Biochemist: One arginine on a helix of our target, fatty acid binding protein 12, meets two glutamates, a serine and two hydrophobic side chains of a 69-residue minibinder.

The target sequence is MVDQLQGTWKSISCENFEEYMKELGIGRARRKLGCLAKPTVTISTQEGLITIKTRSIFKNNEISFKLGEEFEENTPGGHKTKSVVNLDNDCLIQVQDWNGKETTIKRKVVDGKMVVESAVNNVICTRTYERVQTNSASNS

The starting binder is EEILLSEMNPDELFTFFKNREEYLSAADWDDVLEEIQEETGKKTFTEDEFKKYFHMFVMSIIDFMHLHQ

Here is the predicted structure of the unmutated complex.
Amino acid sequence: MVDQLQGTWKSISCENFEEYMKELGIGRARRKLGCLAKPTVTISTQEGLITIKTRSIFKNNEISFKLGEEFEENTPGGHKTKSVVNLDNDCLIQVQDWNGKETTIKRKVVDGKMVVESAVNNVICTRTYERVQTNSASNS
Amino acid sequence: EEILLSEMNPDELFTFFKNREEYLSAADWDDVLEEIQEETGKKTFTEDEFKKYFHMFVMSIIDFMHLHQ
Repeated sequence: MVDQLQGTWKSISCENFEEYMKELGIGRARRKLGCLAKPTVTISTQEGLITIKTRSIFKNNEISFKLGEEFEENTPGGHKTKSVVNLDNDCLIQVQDWNGKETTIKRKVVDGKMVVESAVNNVICTRTYERVQTNSASNS
Repeated sequence: EEILLSEMNPDELFTFFKNREEYLSAADWDDVLEEIQEETGKKTFTEDEFKKYFHMFVMSIIDFMHLHQ
């Protein structure tokens, strides 16, 4: 299940991200900056612990969690978020709570690509990733 | 590895974007200035003031991006 999500993934497209940011009150110049991100995401598991690493020009981030167990993240701006992640129909579903605002992030493999849907107030942003080959992976 | 924007000080961040028009064009800088003016209520800035506000401006979007990657 989560095994399909494991690996390194590079963003190849993003749909509706500007409207998603606009729904969250982000101004035009900031939305331009946000659109510069082309993240690379690495997902791994170890004995029930799921780790998601994100690399971009902005920052590198890493979260580690077990399904059903709440965890916190501290943003660079000093905000705290609380999240819980569950698995439903082969979809890894993260629910975040930040200052009373709820967002969801759904991760699933569709036709060999990782599809990530971020949602707030019925506005959905879809980011699609393709798998990146590793130096020591299945070729050896 | 790569230089991360989140780790730059105001001078470094300003220089990074000023040297990379593909990231922020001249028109984009006008939009940045306009948003900073609105948020601060100030019409004019010294270079050092602008760099500090611009740094805060960029950090706010980095904070946002933390939740959406």

Structural biologist: That is target Arg30. All structures and binding effects here come from computational prediction, not laboratory measurement. Each trial makes replacements in the parent, the best binder so far.

Biochemist: The first trial is L5I+E35N. Binder Leu5, in a loop, rests on target Ile57 and Phe58. Binder Glu35, in helix 2, forms a salt bridge with target Arg30 and hydrogen bonds to the backbone of Arg28 and Ala29. Is this bad news for binding?

Structural biologist: Yes, predicted binding suffers, so the parent stays. Ile5 keeps its neighbours, but Asn35 only touches target Ala29. The shorter, neutral side chain plausibly costs an anchor, though neither replacement is isolated.

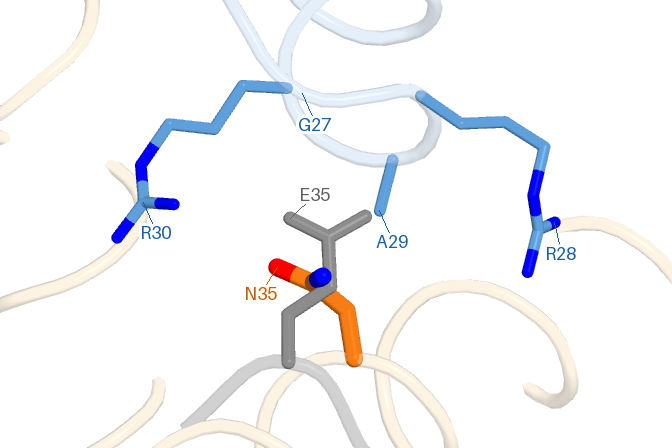
E35N beside target Gly27 to Arg30, with the old side chain gray, the new one orange and target residues blue. These views use one predicted model apiece and draw its polar contacts as dashes; the text counts only contacts that most of the models share.

Biochemist: E35Y+E39D changes both helix 2 glutamates that pair with target Arg30. Which direction does affinity move?

Structural biologist: Sharply downward in the prediction. Binder Tyr35 lies against Arg30 without a compensating charge, and Asp39 makes no lasting contact. Losing both salt bridges probably explains the drop.

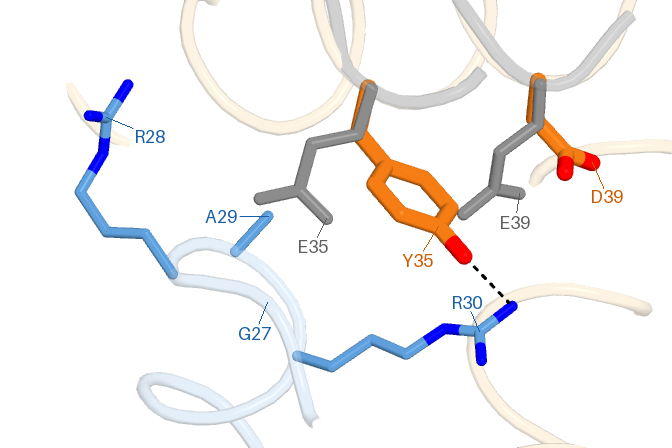
E35Y+E39D near target Gly27, Arg28, Ala29 and Arg30.

Biochemist: What would you expect from L5F, at the leucine on target Ile57 and Phe58?

Structural biologist: Probably no change in binding, so it isn't kept. Phe5 retains that packing and the backbone hydrogen bond to target Ile57, which presumably needs no particular side chain.

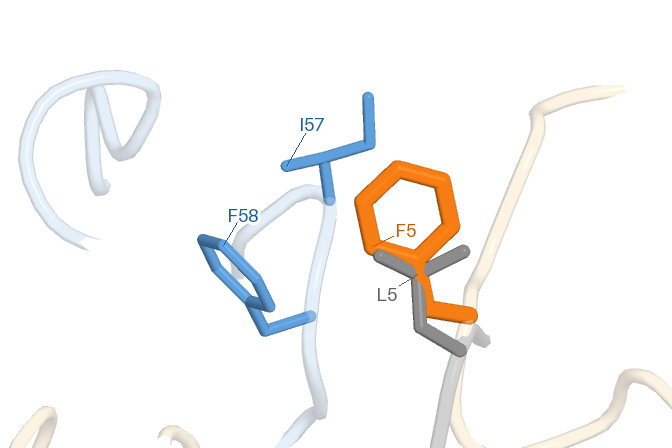
L5F beside target Ile57 and Phe58.

Biochemist: Binder Phe17, in helix 1, touches target Leu33. Binder Asp63, in helix 3, hydrogen bonds to target Thr75 and the Gly77 backbone. Does F17M+D63P hurt?

Structural biologist: No, it's predicted to be neutral, and the parent stands. Met17 grazes target Leu33 and Leu36, while Pro63 and binder Ile62 meet target Pro76. New packing may offset the lost hydrogen bonds.

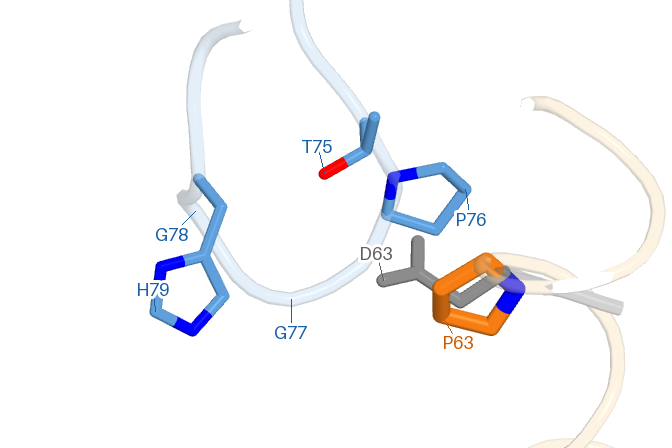
D63P beside target residues Thr75 to His79.

Biochemist: In helix 3, binder Val58 skims target Leu33, and binder His66 hydrogen bonds to target Lys59 and Glu73. Where does affinity go with V58A+H66S?

Structural biologist: Computed affinity stays put, as does the parent. Ala58 still skims Leu33, and Ser66 simply leans on Lys59, suggesting the histidine's hydrogen bonds are dispensable here.

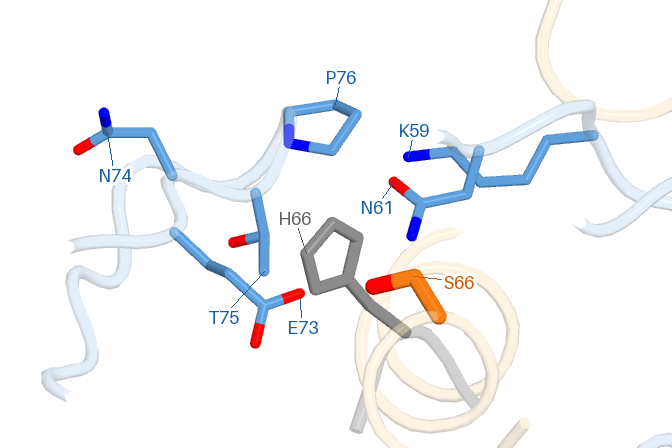
H66S with target Lys59, Asn61, Glu73 and Pro76.

Biochemist: And what should V58I alone do, at that marginal contact with target Leu33?

Structural biologist: Weaken binding, the prediction says. Ile58 hardly reaches Leu33 either, while binder Ile61 trades target Gly34 for Phe58. These contacts don't clearly explain the loss.

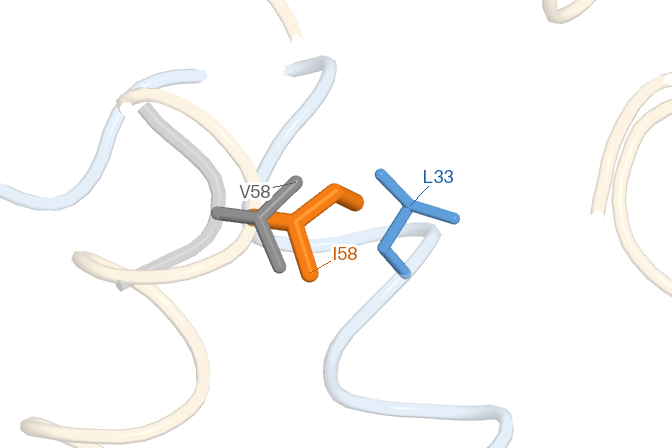
V58I near target Leu33.

Biochemist: The binder's terminal Gln69 sits against target Thr54. Is Q69N bad news?

Structural biologist: No, modelled binding is about the same, and the parent remains. Asn69 exchanges that contact for a backbone hydrogen bond to target Tyr129, perhaps an even trade.

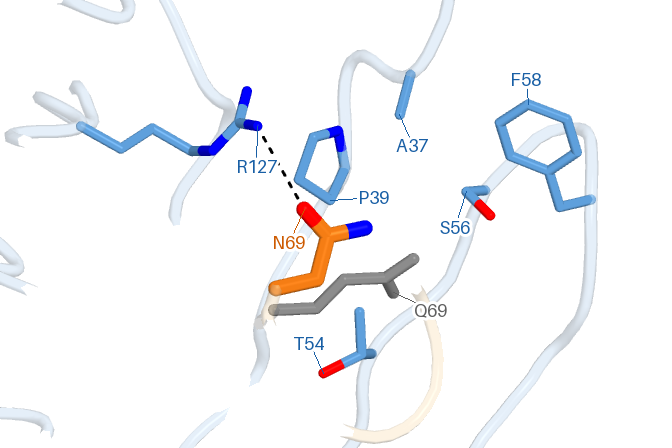
Q69N with target Thr54, Ser56, Phe58 and Arg127.

Biochemist: E35L+D63H replaces the glutamate holding target Arg28 to Arg30 and the aspartate bonded to target Thr75 and Gly77. Which way does affinity move?

Structural biologist: Far downward, as computed. Leu35 touches only target Ala29, and His63 only target Pro76. Both polar anchors vanish. Since the Pro63 variant tolerates losing the aspartate, I suspect position 35, though histidine may add its own cost.

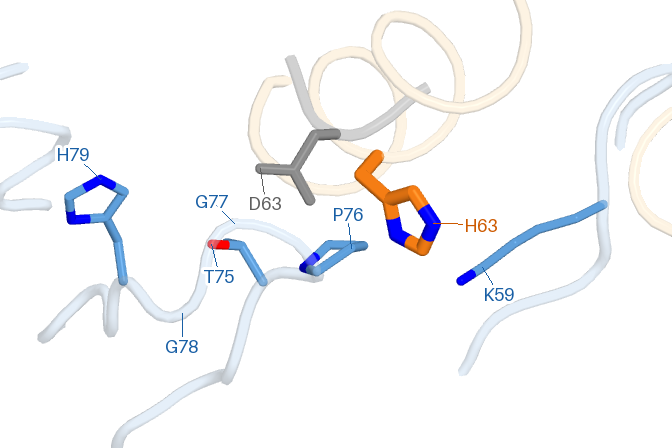
D63H with target Lys59, Thr75, Pro76 and Gly77.

Biochemist: E35V+M65N changes that same glutamate and helix 3's Met65, which contacts target Phe17, Gly34 and Phe58. What do you expect?

Structural biologist: Probably weaker binding. Val35 keeps just target Ala29, and Asn65 just target Phe58. Binder Glu34 gains a salt bridge to target Arg28, apparently too little to replace the lost anchor and nonpolar packing.

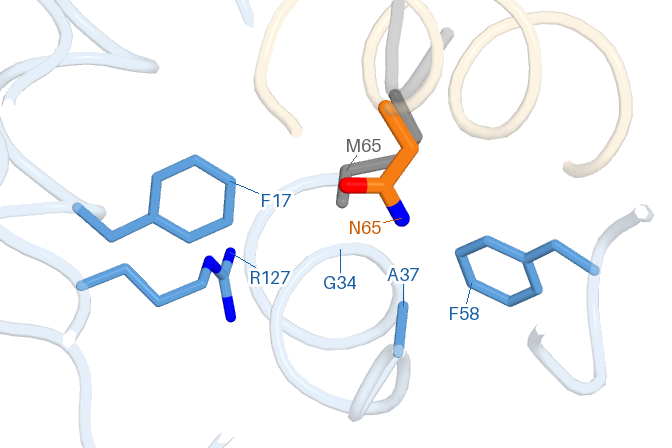
M65N among target Phe17, Gly34, Ala37 and Phe58.

Biochemist: Binder Phe64, in helix 3, nestles among target Phe17, Tyr20, Met21, Leu24 and Ile26, while the binder's own Phe17 touches target Leu33. Is F17Y+F64I harmful?

Structural biologist: Yes, predicted binding suffers badly. Tyr17 contacts target Leu33 and Leu36, but Ile64 reaches only target Met21 and Ile26. The likelier culprit is isoleucine underfilling a pocket suited to an aromatic ring.

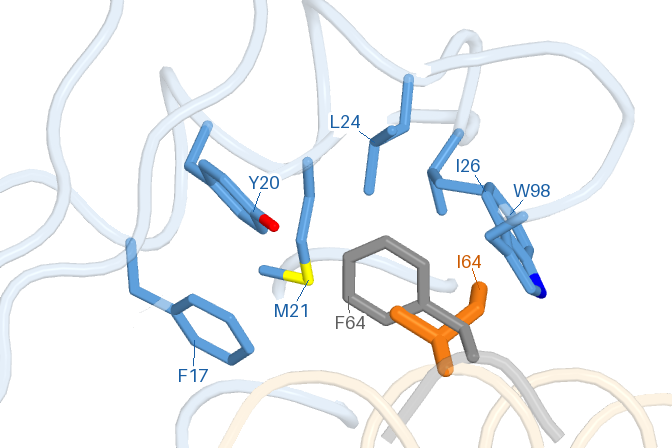
F64I among target Phe17, Tyr20, Met21, Leu24 and Ile26.

Biochemist: L4G+L24F alters two binder loops, with Leu4 on target Lys59 and Asn60, and binder Leu24 on target Leu33. Where does affinity head?

Structural biologist: Downward, in the model. Phe24 keeps its contact, but Gly4 only brushes target Ile57 and Phe58, and binder Ser6 loses its side-chain hydrogen bond to Phe58. Glycine may leave this stretch too loose.

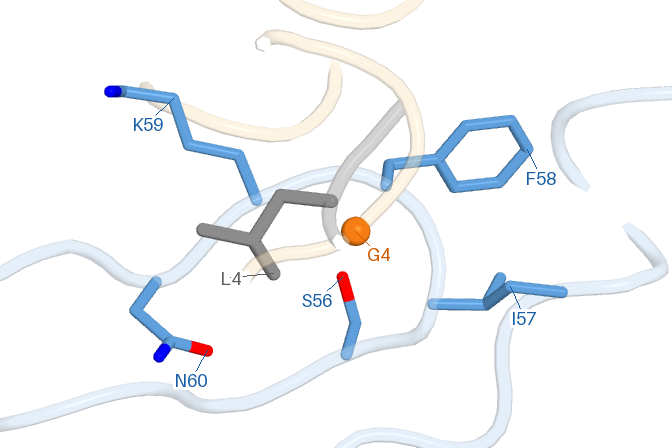
L4G alongside target Ser56 to Asn60.

Biochemist: Binder Ile62, in helix 3, lies against target Phe58 and Lys59. What would I62V do, if anything?

Structural biologist: It is predicted to strengthen binding, and this becomes the parent. Val62 keeps both contacts. Binder Phe16 now meets target Ile57, binder His66 rests on target Lys59, and binder Gln69 hydrogen bonds to target Ser56. A smaller side chain may let its surroundings settle better.

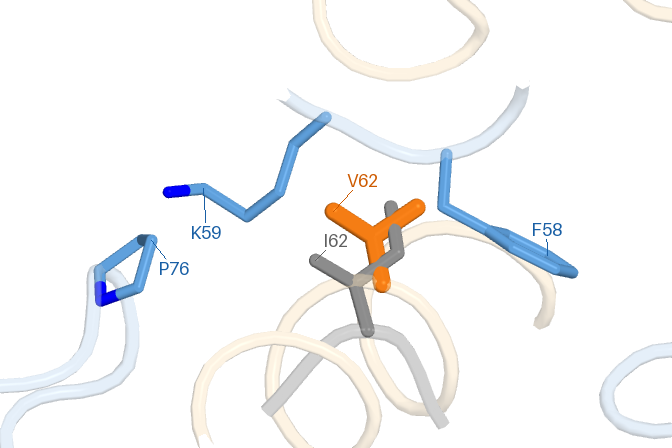
I62V with target Phe58, Lys59 and Pro76.

Biochemist: In this parent, loop residue Ile3 grazes target Ile57, while binder His66 bonds to target Lys59 and Asn61 and touches Thr75 and Pro76. Is I3Y+H66D bad news?

Structural biologist: Yes, computed binding weakens. Tyr3 remains peripheral, and Asp66 pairs with Lys59 but loses the other partners. Binder Asp63 also loses hydrogen bonds to target Thr75 and His79. With serine tolerated at 66 earlier, the trouble may be a second negative charge near Asp63.

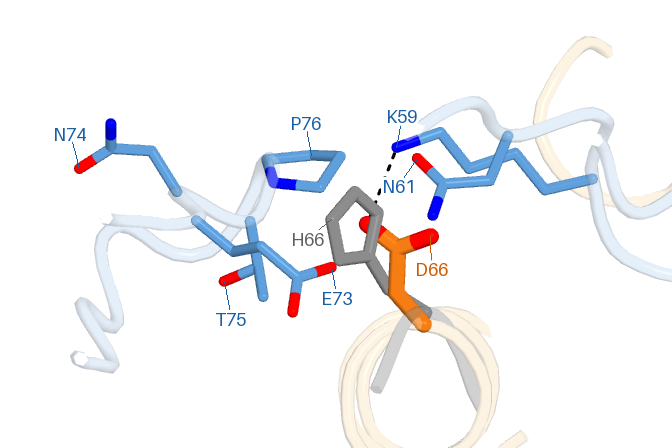
H66D with target Lys59, Asn61, Glu73, Thr75 and Pro76.

Biochemist: Binder Leu67, in helix 3, contacts target Glu73, Thr75, Thr81 and Trp98. Which way does L67V move affinity?

Structural biologist: Nowhere much, by prediction, so leucine stays. Val67 retains Thr81 and Trp98, which seems sufficient.

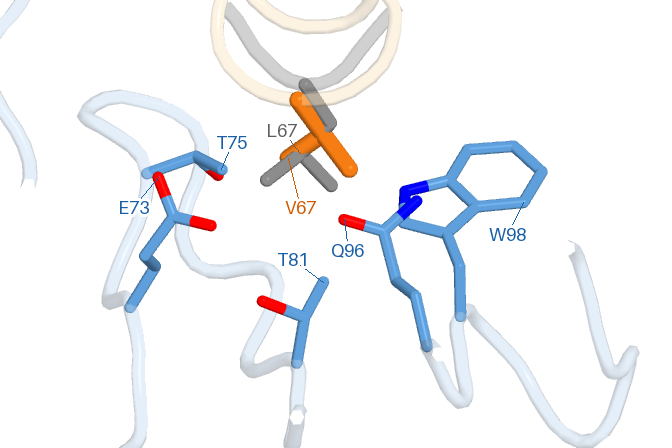
L67V with target Glu73, Thr75, Thr81 and Trp98.

Biochemist: Binder Asp28, in helix 2, forms a salt bridge with target Lys32. What is your expectation for D28E?

Structural biologist: Probably no effect on binding, and the parent is unchanged. Glu28 scarcely contacts Lys32, so that bridge appears to contribute little.

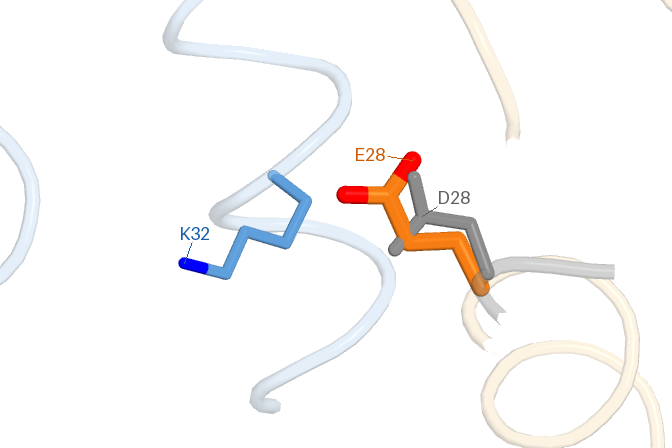
D28E beside target Lys32.

Biochemist: Binder Ser6, in the opening loop, bonds to the backbone of target Phe58 through both its backbone and its hydroxyl. Does S6A hurt?

Structural biologist: No, the prediction is neutral, and serine stays. Ala6 preserves the bond between backbones, so the hydroxyl looks optional.

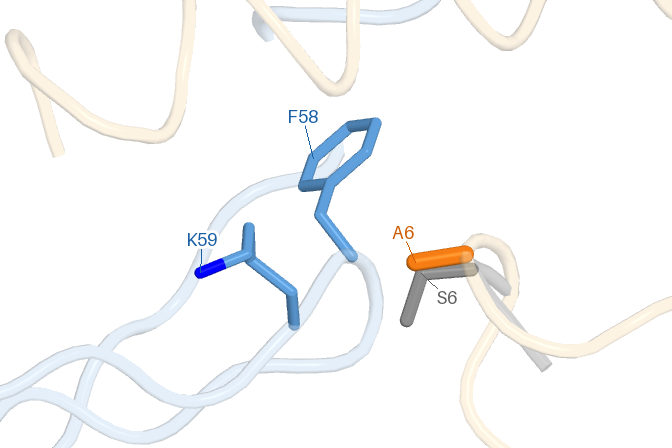
S6A beside target Phe58 and Lys59.

Biochemist: Binder Phe17 now rests on target Leu33 and Leu36, and binder Glu35 still holds target Arg28 to Arg30. Where does F17V+E35P take affinity?

Structural biologist: Downward, as modelled. Val17 has no stable contact, Pro35 hardly meets Arg30, and binder Phe57 leaves target Leu33. Lost packing, the missing carboxylate and proline's strain on a helix could all contribute.

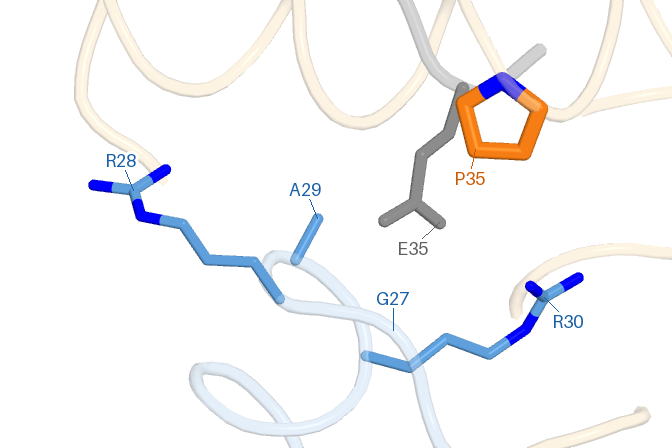
E35P beside target Gly27 to Arg30.

Biochemist: Binder Glu39 pairs with target Arg30, and binder Ile61, in helix 3, touches target Arg30 and Leu33. What would you expect of E39D+I61M?

Structural biologist: Stronger predicted binding, and both replacements join the parent. With binder Glu35 present, Asp39 keeps the salt bridge it lacks alongside Tyr35. Met61 holds both contacts and adds target Ile26. Its longer, flexible chain may fit better, but neither replacement is tested alone.

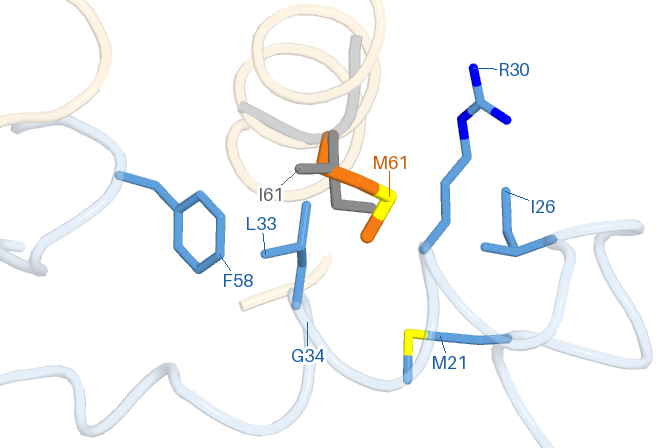
I61M among target Met21, Ile26, Arg30 and Leu33.

Biochemist: Binder Glu47, in helix 3, has no persistent target contact. Is E47K bad news?

Structural biologist: No, predicted binding holds level, and the parent stays. Lys47 finds no partner either, presumably too distant for its charge to matter.

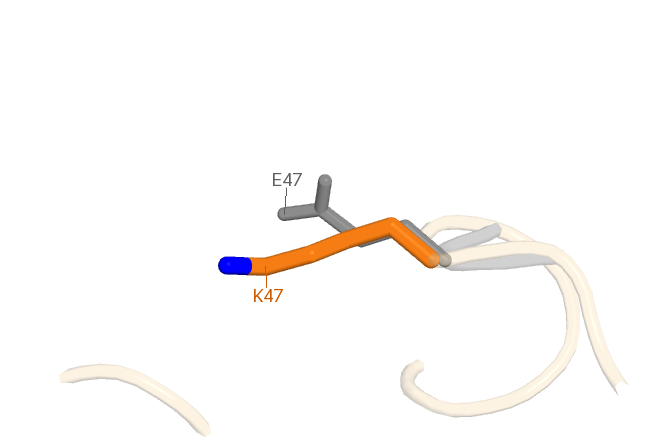
E47K, with no target residue close enough to draw.

Biochemist: Which design is best overall?

Structural biologist: The one carrying E39D+I61M+I62V. It is predicted to bind far better than the start, with a confidently modelled interface.

Its sequence is EEILLSEMNPDELFTFFKNREEYLSAADWDDVLEEIQEDTGKKTFTEDEFKKYFHMFVMSMVDFMHLHQ

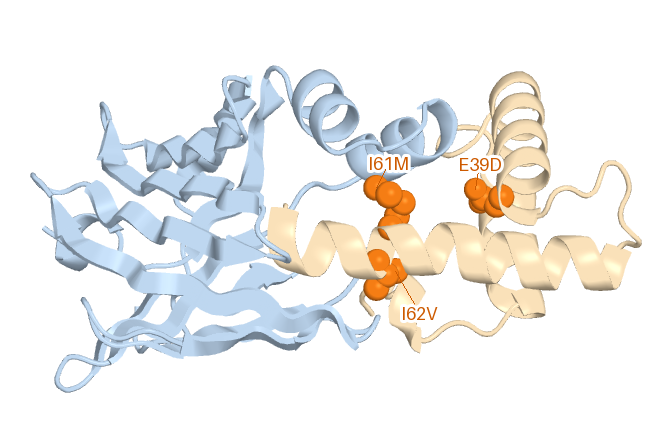
The final complex, with the target pale blue, the binder pale orange and the side chains of E39D+I61M+I62V as orange spheres.

Biochemist: So what does this target want from a binder?

Structural biologist: The predictions favor acidic side chains around target Arg30: glutamate at binder position 35, which also bonds to the neighbouring target backbone, supported by aspartate or glutamate at 39. In binder helix 3 they favor hydrophobic packing, with aromatic Phe64, compact Val62, and methionines at 61 and 65. The binder's opening loop pairs its backbone with target Ile57 and Phe58, accepting leucine or phenylalanine at 5 and serine or alanine at 6. Binder positions 28, 47, 67 and 69 tolerate the replacements tried.

The predictions argue against isoleucine at binder position 58. They also disfavor replacing Glu35, shrinking Phe64, or placing glycine at 4, asparagine at 65 or aspartate at 66, although those warnings all rest on paired replacements.